Interviewer: The target is the bacterial lipoprotein-releasing system ATP-binding protein LolD: MITIKGVKKNYGNTSVLKGIDATISKGDFITLVGASGAGKSTLLHLIAGLDTSTDGSIKFNGISLEDMTKSDLNTFRNSHVGLVFQFHNLLPELTALENTTLPKWIGGSMDDQAKARALELLELLGIADRADHLPSELSGGEQQRVALARALMNEPEILLADEPTGNLDSANAQAVHELLINLNEKFGQTIVVVTHNEALASLGNRHWKMTDGSLLQS

The starting nanobody, numbered sequentially rather than by antibody convention, is: QLQLQESGPGLVKPSETLSLTCTVSGGSTNFRYIILGWIRQPPGKGLEWIGHIEGGVNPYYNPSLENRVTISVDTSKNQFSLKLSSVTAADTAVYYCARAGIVTDDFDHRGQGTLVTVSS

Computed backbone of the complex, before any changes:
Amino acid sequence: MITIKGVKKNYGNTSVLKGIDATISKGDFITLVGASGAGKSTLLHLIAGLDTSTDGSIKFNGISLEDMTKSDLNTFRNSHVGLVFQFHNLLPELTALENTTLPKWIGGSMDDQAKARALELLELLGIADRADHLPSELSGGEQQRVALARALMNEPEILLADEPTGNLDSANAQAVHELLINLNEKFGQTIVVVTHNEALASLGNRHWKMTDGSLLQS
Amino acid sequence: QLQLQESGPGLVKPSETLSLTCTVSGGSTNFRYIILGWIRQPPGKGLEWIGHIEGGVNPYYNPSLENRVTISVDTSKNQFSLKLSSVTAADTAVYYCARAGIVTDDFDHRGQGTLVTVSS
Repeated sequence: MITIKGVKKNYGNTSVLKGIDATISKGDFITLVGASGAGKSTLLHLIAGLDTSTDGSIKFNGISLEDMTKSDLNTFRNSHVGLVFQFHNLLPELTALENTTLPKWIGGSMDDQAKARALELLELLGIADRADHLPSELSGGEQQRVALARALMNEPEILLADEPTGNLDSANAQAVHELLINLNEKFGQTIVVVTHNEALASLGNRHWKMTDGSLLQS
Repeated sequence: QLQLQESGPGLVKPSETLSLTCTVSGGSTNFRYIILGWIRQPPGKGLEWIGHIEGGVNPYYNPSLENRVTISVDTSKNQFSLKLSSVTAADTAVYYCARAGIVTDDFDHRGQGTLVTVSS
């Protein structure tokens, strides 16, 4: 699915990624750990097509992200990548259902089937009874479930999560951990998770550790 | 809202195959993130899980049904089906199609059910 070859990333004179070689296979559940500032989020953002490498290549199904136009990258992110962040970034003026459908609006494919899919995702994730609520009416755990539903809306080939439970209490964090493992186990969803949470870091089939811009795989 | 409707013969002869179809409406056109299943209630007994299918592709069956069960999906018709072979009078029940959430195996969202009687 994804091949990472010799990837480096610099910000001015600071070297953040120092040559990353890795592969992501369909159905993988990868946890990425390491100290703050080790380059974890930088690597995740490069894989997502949110930033560009200084050197090396990232291939999605044999196509280099570095060779894509801005338009092609926007389509790549909208169609193939689901994103979940520590801070959910829900639009405060939109209901849970409306937030969930956003990827279809952005992609220009909003219709009645998109609304039906969004409700099915909210129901799958156990929050359908909150579909008409604004983010201010939702708990932090409920907000993250909506963000997860939004990330799944376009049936992404890969789900990328950056500290997805970092703002949650332990009960809500555990509930989100169960959703992630079940998405992988029951639907074969490819997942890469950056986390400090020890329980979440122990999940999945592959474990990556980043130390000072270098990746160790086990 | 996802709506489930069972259809099929109400009478099946012993040793034949029971065949039921569930029509899924009000939902998306594929089953990528949907868990669909069949449950039954024999007369005077509790609910029995028959099997389910995850994402339209991964079937799981109740071991007690001795490999007599097949669940399949036709995404082009928004349908999924049950086939139960070599039926006996013990297979007489109300049959339901149902949906589950991702974490629990609770098939709380069900169709109205259809009675299937196995008799000569």

Designer: All structures and binding effects here are computed, not measured.

Interviewer: The first trial changes the binder's tyrosine 33 to tryptophan in CDR1 and glycine 101 to arginine in CDR3. What happens?

Designer: Predicted affinity falls sharply. Tyr33 originally rests against target Leu121, Leu152, Glu155 and Phe187, and hydrogen-bonds to Gln189. The variant has no reliable docking position, so contacts cannot explain the loss. The starting design remains the template, our best so far.

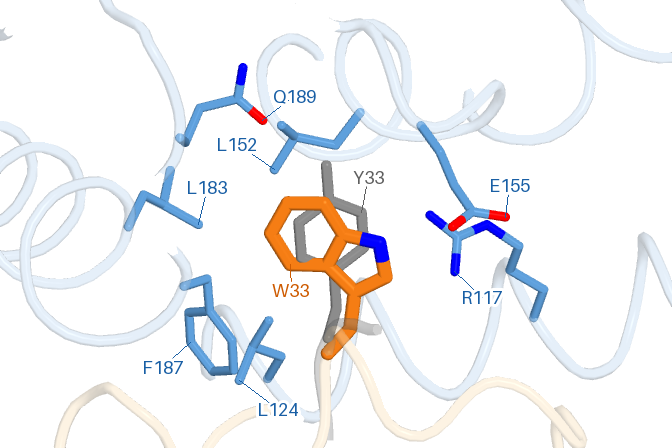
Tyrosine 33 to tryptophan near target Leu152 and Phe187, with the old side chain gray, the new orange and target residues blue. Here and below, any dashes link polar atoms that lie close in one sampled model; the text follows the consensus of the predictions, so the two can differ.

Interviewer: What about threonine 29 to valine, valine 57 to glycine, isoleucine 102 to leucine and valine 103 to asparagine?

Designer: This variant is predicted to bind more weakly and is dropped. In CDR3, Leu102 keeps isoleucine's packing partners but loses the backbone hydrogen bond with target Leu124. Polar Asn103 gives up valine's packing against target Glu178 and Leu179, and Val29 leaves target Gln113. Any of these could contribute.

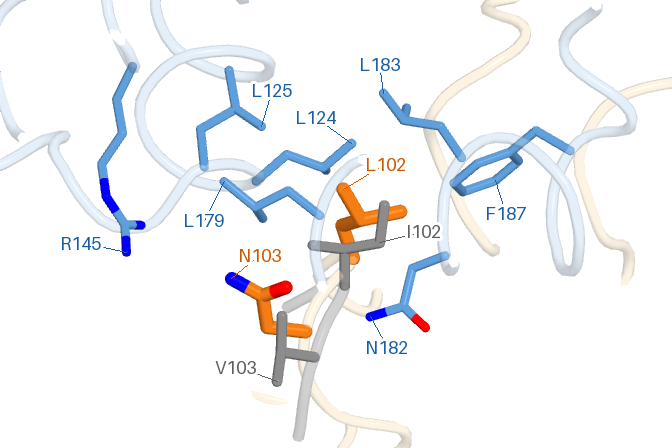
Isoleucine 102 to leucine and valine 103 to asparagine, near target Leu124 and Leu179.

Interviewer: And threonine 29 to asparagine with tyrosine 33 to tryptophan?

Designer: Predicted affinity rises, and both mutations enter the template. Trp33 keeps tyrosine's packing, adds target Arg117 and Leu124, and hydrogen-bonds to the backbone of Leu152 instead of to Gln189. The larger ring plausibly fills this mostly hydrophobic patch better. Asn29 only grazes target Gln113, though its effect cannot be separated.

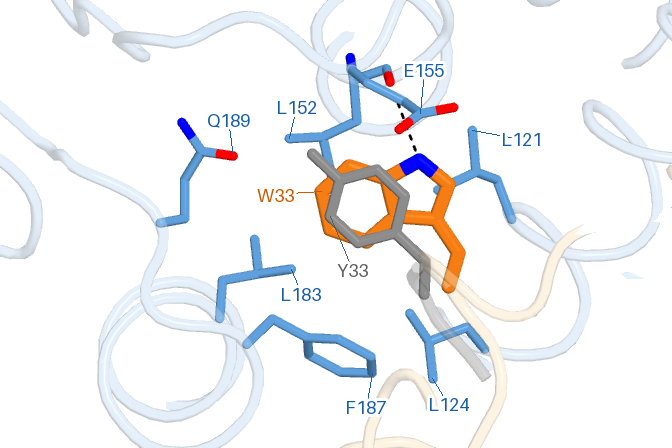
Tyrosine 33 to tryptophan among target Leu121, Leu124, Leu152 and Phe187.

Interviewer: How about asparagine 30 to tryptophan, tryptophan 33 to histidine, arginine 99 to tyrosine and glycine 101 to tryptophan?

Designer: They are predicted to destabilize the complex greatly, leaving no dependable structure. Histidine probably covers less of the hydrophobic patch, and tyrosine cannot reproduce Arg99's salt bridge from CDR3 to target Glu123.

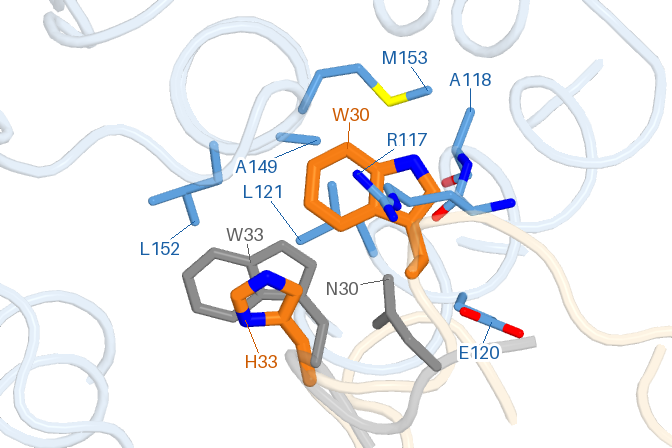
Tryptophan 33 to histidine and asparagine 30 to tryptophan, overlaid on the template's pose near target Arg117 and Leu121.

Interviewer: Suppose we change asparagine 30 to aspartate, tryptophan 33 to tyrosine, valine 57 to glycine and valine 103 to asparagine?

Designer: Binding is predicted to be far weaker, and the placement is uncertain. Asn30 hydrogen-bonds to target Glu155 in the template, so aspartate may introduce repulsion. The mutations at 33 and 103 also reduce hydrophobic surface.

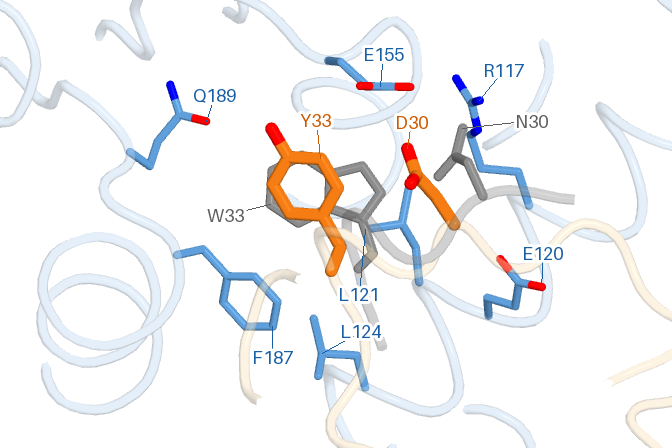
Tryptophan 33 to tyrosine and asparagine 30 to aspartate, overlaid on the template's pose near target Glu155.

Interviewer: What do glycine 26 to aspartate and glutamate 54 to aspartate do?

Designer: Predicted affinity falls steeply. In the template, Gly26 brushes target Ala116, and Glu54 in CDR2 lies against target Lys186. Shorter aspartate might reach that lysine poorly, but without a trustworthy structure the cause is unclear.

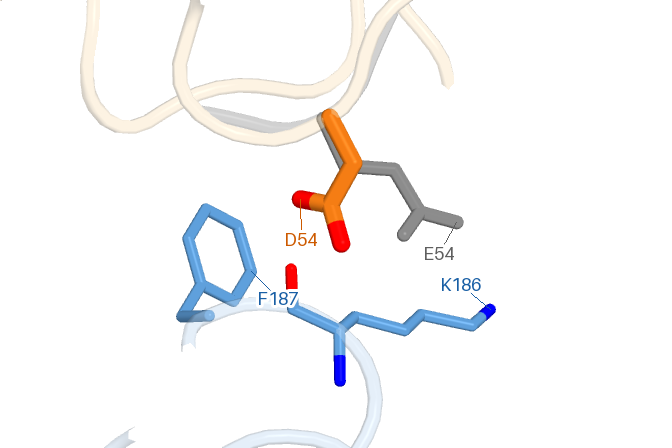
Glutamate 54 to aspartate, overlaid on the template's pose beside target Lys186 and Phe187.

Interviewer: And arginine 32 to histidine with arginine 99 to alanine?

Designer: The pair is predicted to destabilize the complex severely. Arg32 normally leans on target Glu155 and hydrogen-bonds to Phe187's backbone, while Arg99 pairs with target Glu123. No convincing pose emerges, but removing two positive charges beside glutamates is plausibly costly.

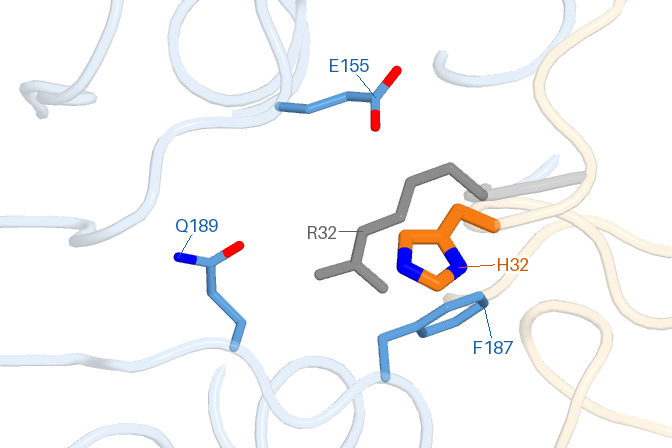
Arginine 32 to histidine, overlaid on the template's pose near target Glu155 and Phe187.

Interviewer: What about arginine 99 to histidine with isoleucine 102 to tryptophan?

Designer: The variant is predicted to bind much more weakly and cannot be placed reliably. Mostly neutral histidine is unlikely to keep the salt bridge, and tryptophan may crowd Ile102's spot among target Leu124, Leu183 and Phe187.

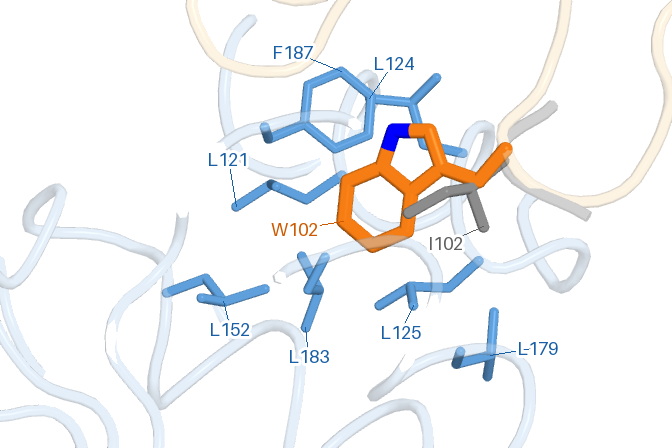
Isoleucine 102 to tryptophan among target Leu124, Leu183 and Phe187.

Interviewer: How does arginine 32 to asparagine fare with isoleucine 35 to tryptophan?

Designer: Predicted affinity falls a long way, so the template stays. The geometry is unresolved, but asparagine may be too short to reach the target backbone, and tryptophan too bulky where Ile35 meets target Leu124 and Phe187.

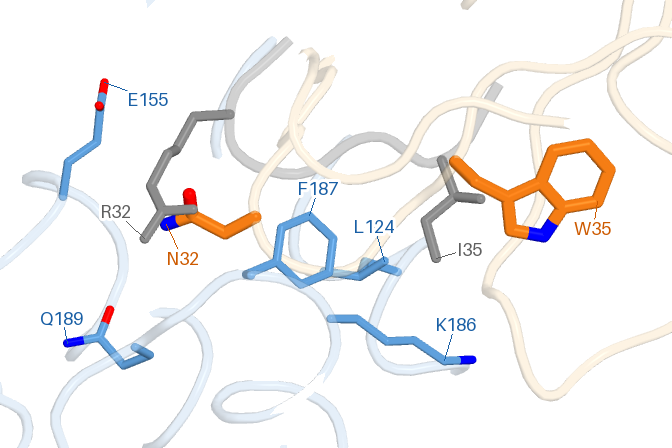
Arginine 32 to asparagine and isoleucine 35 to tryptophan, overlaid on the template's pose around target Phe187.

Interviewer: And isoleucine 34 to serine with tyrosine 60 to lysine?

Designer: These are predicted to stabilize the complex, and both carry forward. The contacts do not explain why. Ser34 largely loses isoleucine's packing against target Glu120, and position 60 in CDR2 has no lasting target contact before or after.

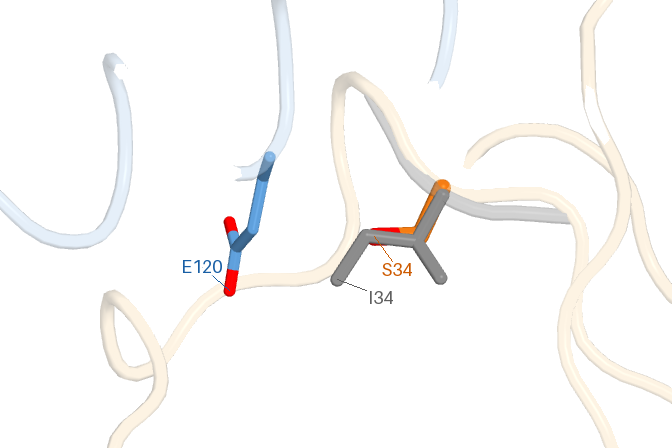
Isoleucine 34 to serine beside target Glu120.

Interviewer: What follows from serine 34 to isoleucine, glutamate 54 to tyrosine, proline 59 to threonine and glycine 101 to arginine?

Designer: The design is predicted to bind more tightly and becomes the template. Ile34 regains target Glu120, and Tyr54 lies against target Lys186, whose hydrocarbon stem could suit a ring. That lysine gains hydrogen bonds with binder Asn58 and Val103, although Ile102 loses its backbone bond with target Leu124. Thr59 and Arg101 make no persistent target contact. Trp33 and Arg101 fare badly together in the first trial, so their effect apparently depends on the surrounding sequence.

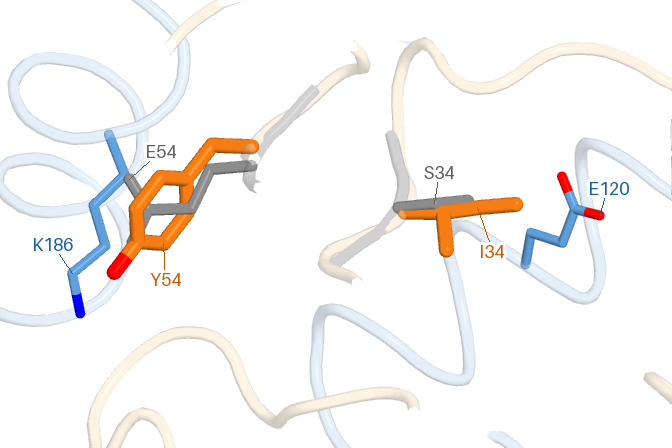
Glutamate 54 to tyrosine and serine 34 to isoleucine, with target Lys186 and Glu120.

Interviewer: How about asparagine 30 to phenylalanine, arginine 32 to tyrosine, isoleucine 35 to phenylalanine and isoleucine 102 to valine?

Designer: Much weaker binding is predicted, with no credible pose. Phenylalanine's side chain cannot hydrogen-bond to target Glu155 as Asn30 does, and the other three mutations may upset the fit around target Phe187.

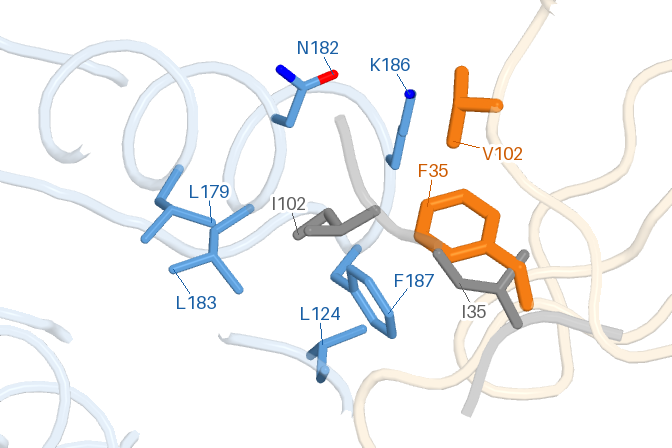
Isoleucine 102 to valine and isoleucine 35 to phenylalanine, overlaid on the template's pose near target Leu124 and Phe187.

Interviewer: And isoleucine 35 to glutamate with asparagine 58 to serine?

Designer: Predicted affinity falls. Glu35 only skims target Leu124 and Phe187, a greasy surface that probably suits isoleucine better. The shorter Ser58 loses the hydrogen bond to target Lys186's backbone. Ile102 recovers its backbone bond with target Leu124, apparently without compensating.

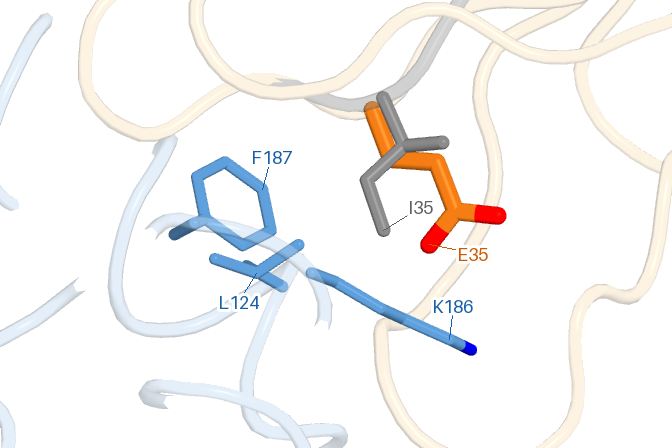
Isoleucine 35 to glutamate near target Leu124, Lys186 and Phe187.

Interviewer: What about glycine 27 to tryptophan, serine 28 to tyrosine, tyrosine 54 to glutamine and isoleucine 102 to tryptophan?

Designer: Together they are predicted to destabilize the complex greatly. Trp27 reaches target Leu124 and Trp102 reaches target Leu125, but three hydrogen bonds disappear: Ser28's side chain to target Glu120, Asn30 to target Glu155, and Trp33 to target Leu152. The extra bulk seems to displace CDR1.

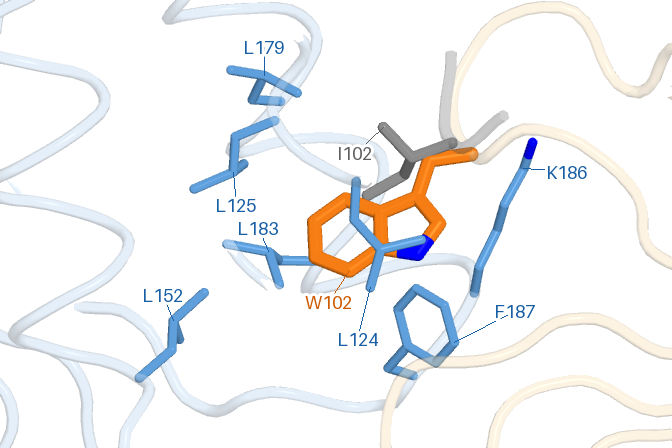
Isoleucine 102 to tryptophan near target Leu124, Leu125 and Leu183.

Interviewer: And asparagine 30 to tyrosine with tyrosine 54 to glutamate?

Designer: Predicted affinity falls sharply, and neither is kept. Tyr30 trades the hydrogen bond to target Glu155 for packing against Arg117. Glu54 still touches target Lys186, but Val103 loses its bond to that lysine. Earlier templates tolerate Glu54, making position 30 the likelier cause, though unproven.

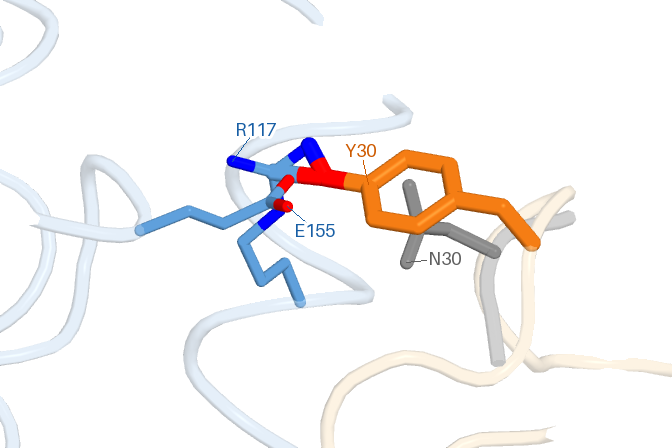
Asparagine 30 to tyrosine with target Arg117 and Glu155.

Interviewer: Which design is best overall?

Designer: The one from the eleventh trial, predicted to bind far more tightly than the start. It carries Asn29, Trp33, Tyr54, Thr59, Lys60 and Arg101: QLQLQESGPGLVKPSETLSLTCTVSGGSNNFRWIILGWIRQPPGKGLEWIGHIYGGVNTKYNPSLENRVTISVDTSKNQFSLKLSSVTAADTAVYYCARARIVTDDFDHRGQGTLVTVSS

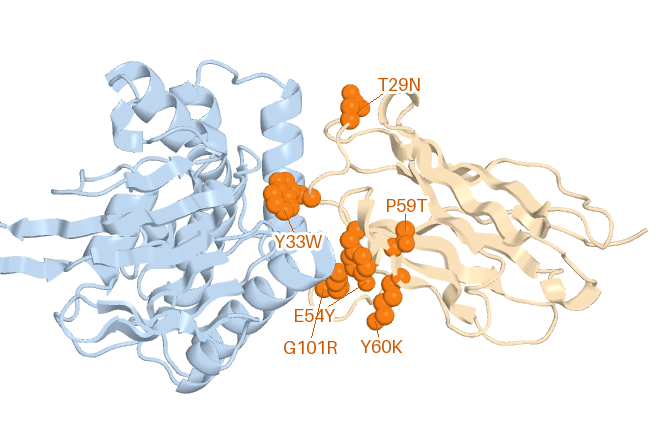
The final complex, with the target pale blue, the binder pale orange and side chains differing from the start as orange spheres.

Interviewer: What does this target want from a binder?

Designer: The predictions favor a hydrophobic center: tryptophan at 33 against target Leu121 and Leu152, and isoleucines at 35 and 102 against target Leu124 and Phe187. Around it they favor polar partners for the target's glutamates: binder Ser28 for Glu120, Asn30 and Arg32 for Glu155, and a positive Arg99 for Glu123. Target Lys186 is held by packing from binder Tyr54, hydrogen bonds with Asn58 and Val103, and a salt bridge with Asp105.

Every trial combines mutations, so individual preferences remain inferences. Still, the predictions argue against replacing Asn30, Arg32 or Arg99, putting charge or aromatic bulk at 35, or reshaping Ile102.